# Shaping a minibinder against a rubrerythrin domain protein

The target was a rubrerythrin diiron-binding domain-containing protein from Geobacteraceae. Its site was a largely hydrophobic helical surface edged with glutamates and histidines, together with the adjoining C-terminal tail.

Target sequence: MNVFDFAMKMEVESWAYYEKMAAAAKTKELKTIFSLLADSEREHHEHLALLKAGTDPNEARSVALESVKGRIRDLVGGLAPADVLRNDYDGYRHAIKAEEKSIKLYEELAEQEPDMAAAELLRRIAEEEKHHLEVIENIYDFVESPQAYLAWGEFSNLREF

Starting binder, 63 residues: QRRRYPTPEERARIIEDARRRARALKERYLREVAAGGDEEAIFERYPKAAERVFFSMLIALLQ

Predicted complex (target, then binder):
């Protein structure tokens, strides 16, 4: 299993998780948010599949990516499967951790990727995961302390984007 | 391809619009309470309306 297979597995689990959250969402707006996140993770998986298929043969790429394979495997292996996760407060905490790890994963892959176009794509995916993280952190903070956000219409606790 | 992420300027406008809408809700709620409205019903309606404004802002930030 190469490093793209680990990343693709992570994306499948993230996709399945956001689909589960969308199905359980109590409002139309929250359902839309999780559906957009799920769609983004599906697109990341599709891009990784193209990168994996388009790399044959690349000796420098194989050697460079092998140097980080152990770290990537450990990052992915530390994540709980989507099917055992709750769809509420604990689930938001898991999503935050998963997004933090995905950012680190894609930044590490981009650093080791010798092909410039592939490295740029991996950096772009990392930036998209940062946007996911910011959204999930804001949802988590809102759910944890809705009175602080609703205390009177200022949204003063918004995270910067 | 769909645009998934607004520019920094677009993000600032999205956030400001959401804050303006949230302030309008707060002002409406305060007027209803001051007018002697049913506080229990208002307390139930206001958080839901504010929640929709907040989540709608997050949707806009993803597109």

Every structure and outcome here was computed rather than measured, so the effects on binding are best read as plausible guesses.

In the starting model, the binder's second helix laid Phe54, Phe55, Leu58, Ile59 and Leu62 across a target surface that included Ile33, Leu36, Val135 and Phe142. Its first helix met target Phe155 through Ala22, and its N-terminal loop lay near target Glu43, Glu128 and His132. Each candidate was made from, and compared with, the best design so far, called the baseline.

## Around target Phe142 and the tail

The first candidate changed Pro47 to Tyr in the binder's second helix, and its predicted hold on the target was stronger. The proline had only grazed target Leu150, whereas the tyrosine rested against target Phe142 and Pro146. Binder Arg52 also gained a salt bridge to target Glu29. The aromatic ring presumably covered hydrophobic surface that proline could not reach, and restoring a backbone NH may have suited the helix. Tyr47 was carried forward.

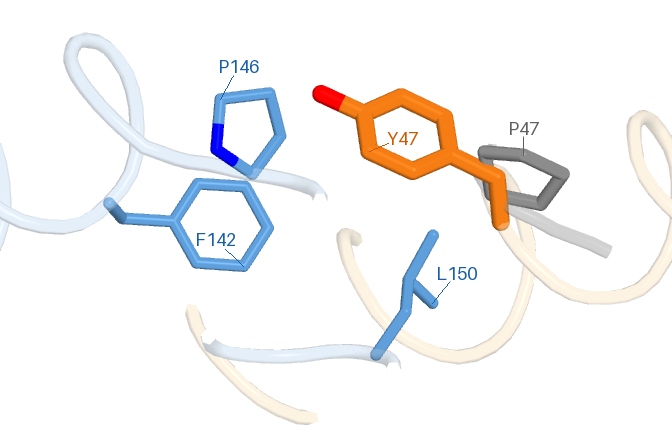
Pro47 to Tyr, with the old side chain in gray, the new one in orange, and target Phe142, Pro146 and Leu150 in blue. The close-ups each come from a single predicted structure, whose polar contacts are dashed; only those that persist from model to model count as bonds in the text.

Changing Glu51 to Lys, a turn further along that helix, produced weaker predicted binding. Both side chains lay against target Phe142. Binder Arg19 and Met57 gained contact with target Phe155, but the salt bridge from Arg52 to target Glu29 disappeared. Reversing the charge next to Arg52 may have disturbed the local electrostatics. The baseline kept Glu51.

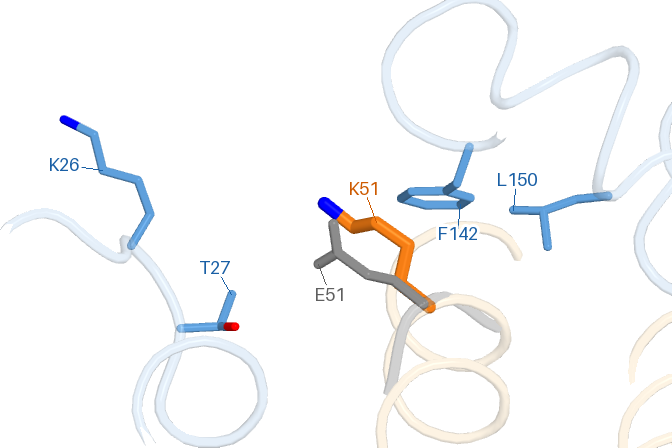
Glu51 to Lys, shown with target Lys26, Thr27, Phe142 and Leu150.

With binder Lys26 changed to Tyr in the first helix, computed binding was enhanced. The lysine had skimmed target Ala151, Trp152 and Gly153, while the tyrosine settled against Trp152 and Gly153. Hydrogen bonds also appeared between the backbones of binder Arg23 and target Gly153, and from binder Tyr46 to the backbone of target Leu150. A flat ring probably gave the tail a firmer surface to lie on than a flexible lysine had. Tyr26 joined the baseline.

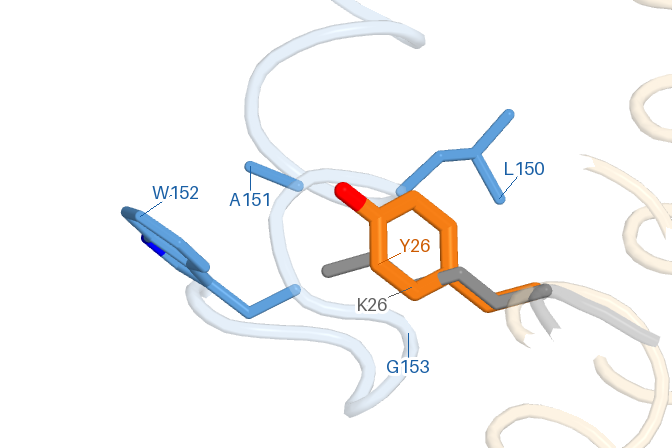
Lys26 to Tyr, beside target Leu150, Ala151, Trp152 and Gly153.

Phe43 to Tyr, in the binder's second helix, came out of the prediction as probably indistinguishable from the baseline. The phenylalanine had made only glancing contact with target Gln147 and Leu150, and the tyrosine merely brushed Leu150. At this edge of the interface the added hydroxyl apparently found no partner, and the replacement was dropped.

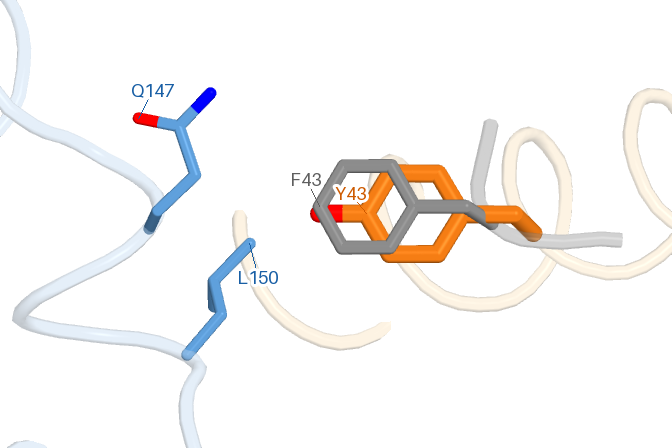
Phe43 to Tyr, near target Gln147 and Leu150.

## Along the target's helical face

Changing Arg52 to Leu and Leu62 to Phe together, both in the second helix, was predicted to compromise binding. Leu52 still touched target Glu29 but could not form the salt bridge. Phe62 kept target Leu36 and Leu37 while trading Val135 for His132. Binder Tyr5 lost its hydrogen bond to that histidine, and binder Gln63 left target Leu36. Either the missing charge or crowding by the ring could have been responsible, and neither replacement was kept.

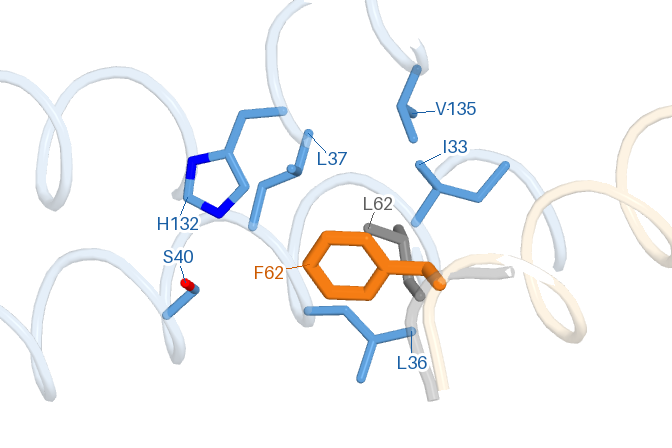
Leu62 to Phe, among target Ile33, Leu36, Leu37, His132 and Val135.

In the Ile59 to Phe candidate, the binder's modelled hold was far weaker. From the second helix, the isoleucine had fitted against target Glu29, Thr32 and Ile33. The phenylalanine kept only Thr32 of these and reached to target Leu36, which binder Gln63 no longer touched. The backbone bond from binder Arg23 to target Gly153 was lost too. This spot seemed to need a compact shape as well as hydrophobicity, and Ile59 stayed.

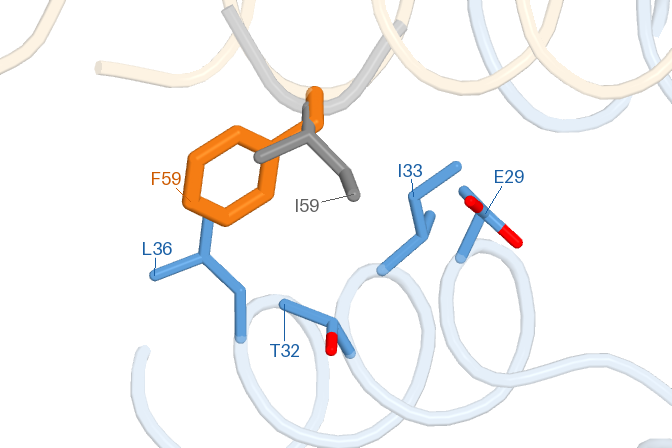
Ile59 to Phe, with target Glu29, Thr32, Ile33 and Leu36.

Phe55 to Trp, one helical turn earlier, gave weaker computed binding. The tryptophan retained the phenylalanine's partners, target Glu29, Leu30, Ile33 and Phe142, and added Ile139. The contacts alone therefore did not explain the loss, though the larger ring may have sat awkwardly in a space that phenylalanine already filled. The baseline was unchanged.

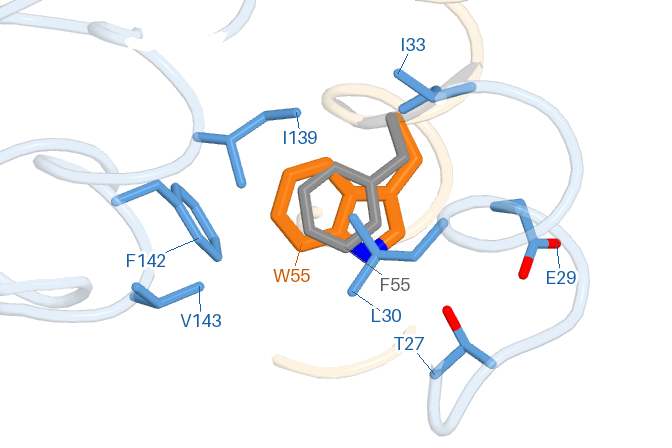
Phe55 to Trp, among target Glu29, Leu30, Ile33, Ile139 and Phe142.

With binder Glu51 cut back to Ala, predicted binding was diminished. Alanine still touched target Phe142, so there was no lost contact to blame. Since alanine is comfortable in helices, the result suggested that the outer part of the glutamate contributed something. Glu51 was retained.

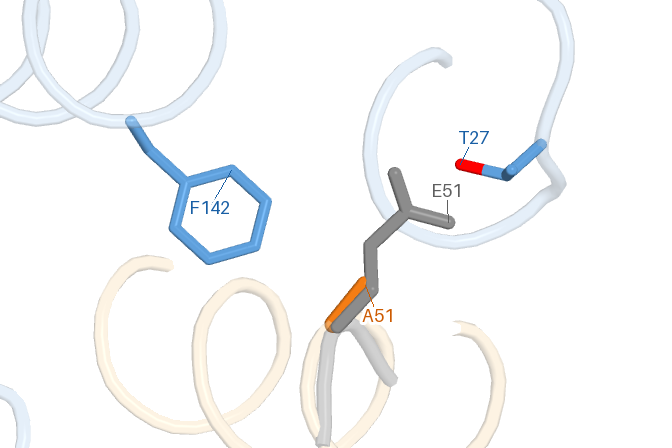
Glu51 to Ala, beside target Thr27 and Phe142.

The candidate pairing Arg23 to Leu in the first helix with Glu51 to Tyr in the second was flagged by the prediction as probably looser than the baseline. Leu23 preserved the backbone bond to target Gly153 and added contact with Glu154. Tyr51 stayed on target Phe142 and also leaned against Thr27, forming a hydrogen bond to it. However, binder Arg52 lost touch with target Glu29. The new contacts apparently did not repay what was given up, although the cost could not be assigned to either replacement. Both were discarded.

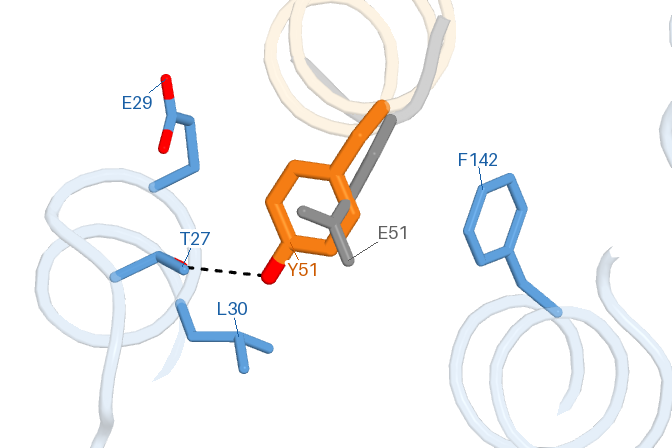
Glu51 to Tyr, with target Thr27, Glu29, Leu30 and Phe142.

Shortening binder Glu51 to Asp was predicted to compromise binding severely. The aspartate kept both the charge and the contact with target Phe142, yet binder Tyr47 came off that ring and Arg52 came off target Glu29. Negative charge alone was evidently insufficient. Aspartate's shorter reach and poorer fit in helices may have unsettled its neighbours, and the baseline again kept glutamate.

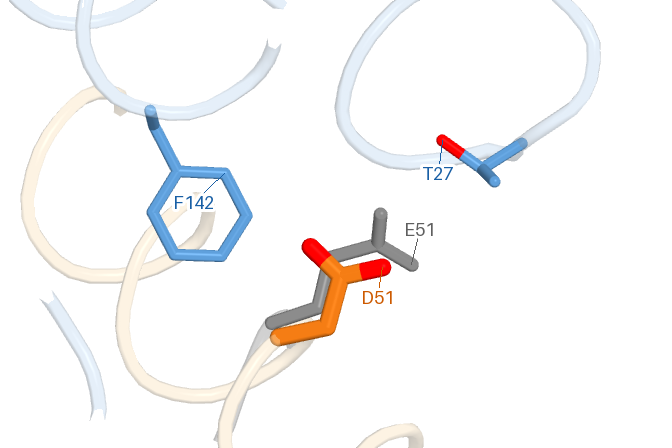
Glu51 to Asp, near target Thr27 and Phe142.

In the candidate combining Ala22 to Val in the first helix with Ile59 to Thr in the second, the predicted hold was far weaker. Ala22 had nestled against target Phe155, whereas valine only grazed Phe155 and Leu150. Thr59 reduced the isoleucine's packing to faint contacts with target Glu29, Thr32, Ile33 and Leu36. Binder Arg23 and Tyr26 also lost target Gly153, and binder Val53 lost target Phe155. Valine may have displaced the tail while the smaller, polar threonine loosened the helical face, but their shares could not be separated. Neither was carried forward.

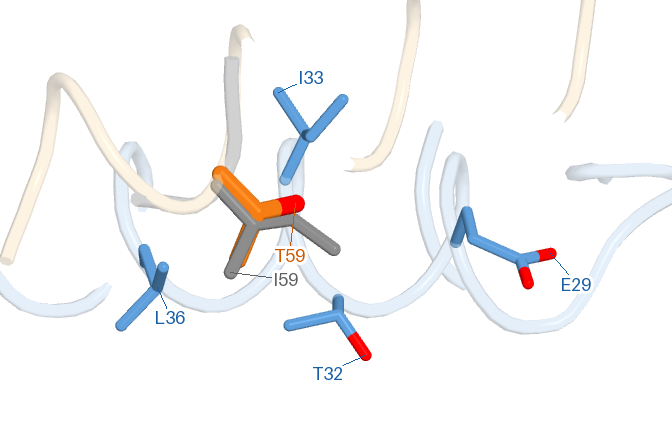
Ile59 to Thr, shown with target Glu29, Thr32, Ile33 and Leu36.

Glu51 to Lys came up again, now on the baseline containing Tyr26, and produced weaker predicted binding. Lysine touched target Phe142 as glutamate had, and binder Leu58 gained target Asn138. No salt bridge was lost this time, so that earlier loss was unlikely to be the whole explanation, and the contacts offered no other. Glu51 remained.

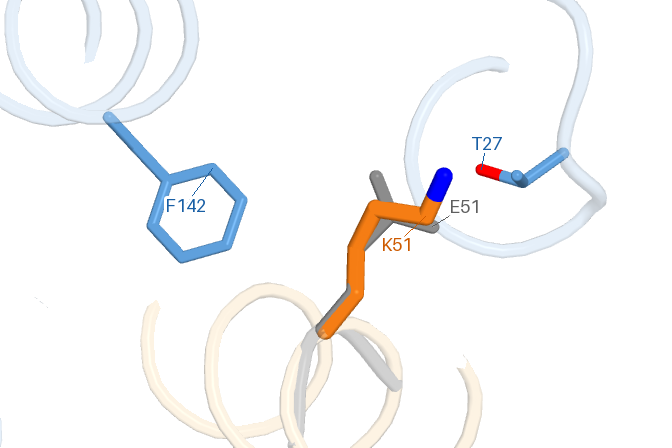
Glu51 to Lys, beside target Thr27 and Phe142.

## From the tail to the hydrophobic centre

With Tyr46 changed to Thr in the binder's second helix, modelled binding was diminished. The tyrosine had lain against target Leu150 and hydrogen-bonded to its backbone, while threonine scarcely reached that residue. Both carry a hydroxyl, but the long aromatic side chain was presumably needed to deliver it to the target. Tyr46 was kept.

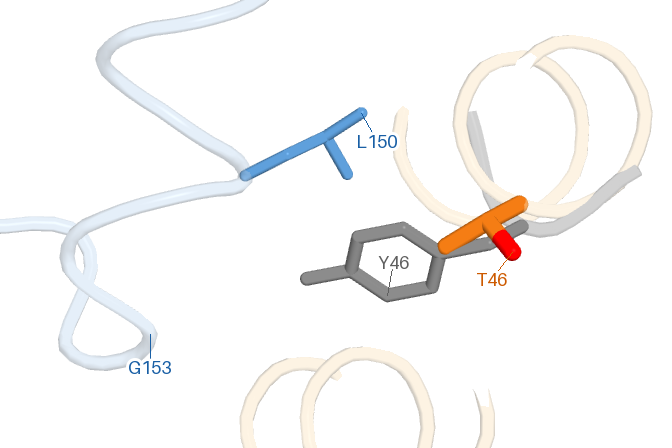
Tyr46 to Thr, with target Leu150 and Gly153.

Arg11 to Tyr, in the first helix, was computed to be about level with the baseline. Either side chain rested on target Phe161. Binder Ile15 picked up target Glu160 and binder Leu58 picked up target Asn138, while binder Tyr5 lost its hydrogen bond to target His132 and binder Phe55 lost target Phe142. The gains and losses may have cancelled, and Arg11 stayed.

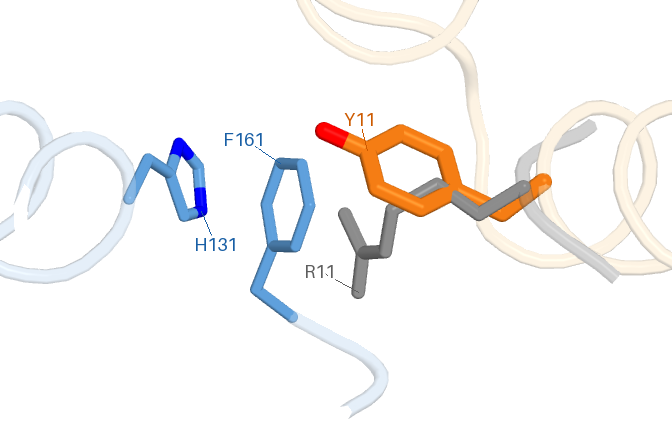
Arg11 to Tyr, near target His131 and Phe161.

Changing binder Phe55 to Lys was predicted to impair binding greatly. The lysine hydrogen-bonded to target Thr27 and still lay along Glu29 and Leu30, but it gave up Ile33 and Phe142. Binder Arg52 also lost its packing against target Glu29. A flexible, charged chain was probably a poor substitute for a ring spanning hydrophobic residues on neighbouring target helices. The baseline kept Phe55.

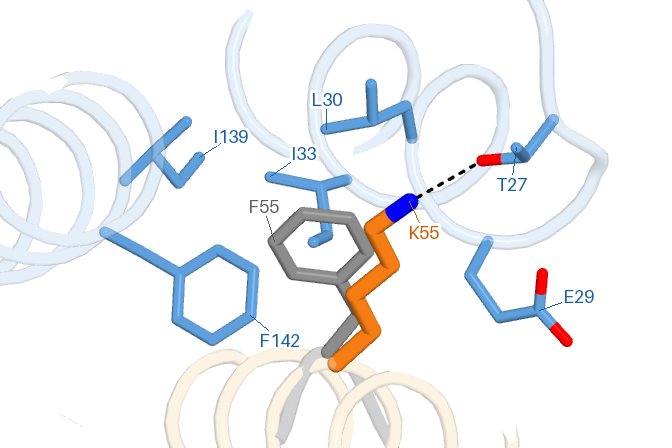
Phe55 to Lys, among target Thr27, Glu29, Leu30, Ile33 and Phe142.

## The binder's N-terminal loop

In the Arg3 to Val candidate, the binder's predicted hold was essentially unchanged. The arginine had only brushed target Ser40 and Glu43, and valine made similarly faint contact with those residues and Glu128. This loop position seemed to contribute little with either side chain, and the replacement was not adopted.

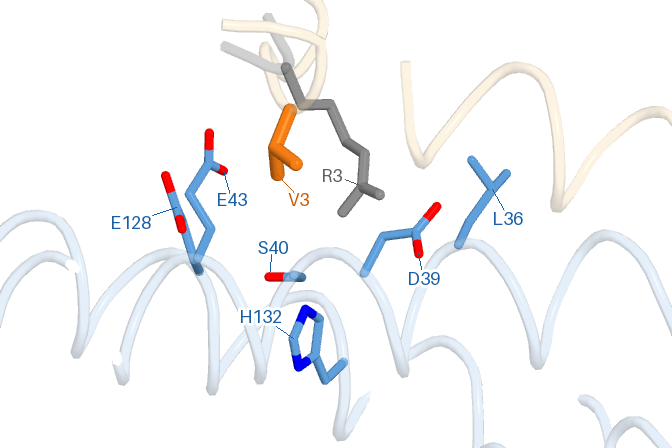
Arg3 to Val, shown with target Ser40, Glu43 and Glu128.

Arg3 to Thr together with Arg4 to Lys produced tighter predicted binding. Thr3 made no lasting contact with the target. Arg4 had formed a salt bridge to target Glu43 in the starting design but had no steady partner in the baseline. Lys4 formed salt bridges to both target Glu43 and Glu128, lay against Glu128, and hydrogen-bonded to target Ser40. Its compact ammonium group may have fitted between the carboxylates better than arginine's broad guanidinium. The contacts pointed to Lys4, but it was never tried alone, so the gain belonged to the pair. Both were kept.

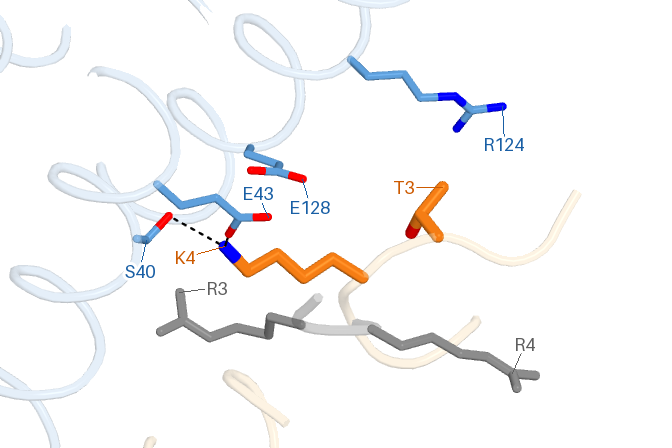
Arg3 to Thr and Arg4 to Lys, with the old binder laid onto the new pose beside target Ser40, Glu43, Arg124 and Glu128.

## The whole interface

The best design overall carried Arg3 to Thr, Arg4 to Lys, Lys26 to Tyr and Pro47 to Tyr. It was predicted to be far better than the starting binder, and its interface was modelled with confidence.

Final binder: QRTKYPTPEERARIIEDARRRARALYERYLREVAAGGDEEAIFERYYKAAERVFFSMLIALLQ

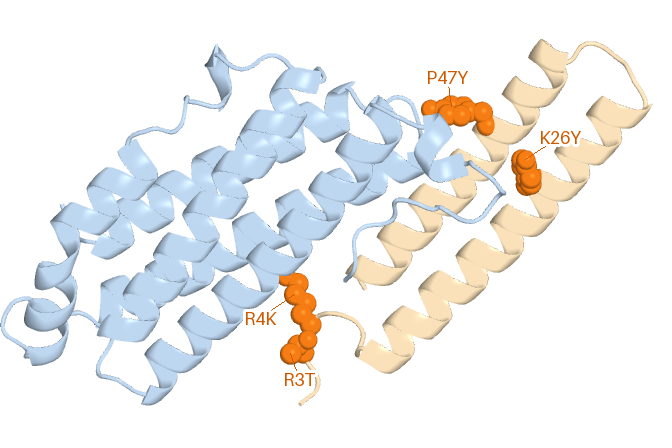
The final complex, with the target in pale blue, the binder in pale orange, and the side chains that differ from the start as orange spheres.

At the centre, the predictions favored a hydrophobic helical face, with binder Phe54, Phe55, Leu58, Ile59 and Leu62 covering the target around Ile33, Val135, Ile139 and Phe142. Position 55 did best with phenylalanine and position 59 with the compact, nonpolar isoleucine. Next to them, glutamate at binder position 51 outperformed every alternative tried, for reasons the contacts did not fully reveal.

Around that centre, they favored tyrosines at binder positions 26, 46 and 47, which reached target Trp152, Leu150 and Phe142 respectively. In the binder's loop they favored Thr3 with Lys4, placing a positive charge between target Glu43 and Glu128. Binder positions 3, 11 and 43 tolerated the single replacements tried without benefiting.

The predictions argued against extra bulk at binder position 55 or 59, lysine at 55, a short side chain at 46, and even the conservative aspartate at 51. Leu52 with Phe62, Leu23 with Tyr51, and Val22 with Thr59 were disfavored as pairs. On the whole, they favored preserving the fit of the hydrophobic centre while adding aromatic packing and complementary charge at its edges.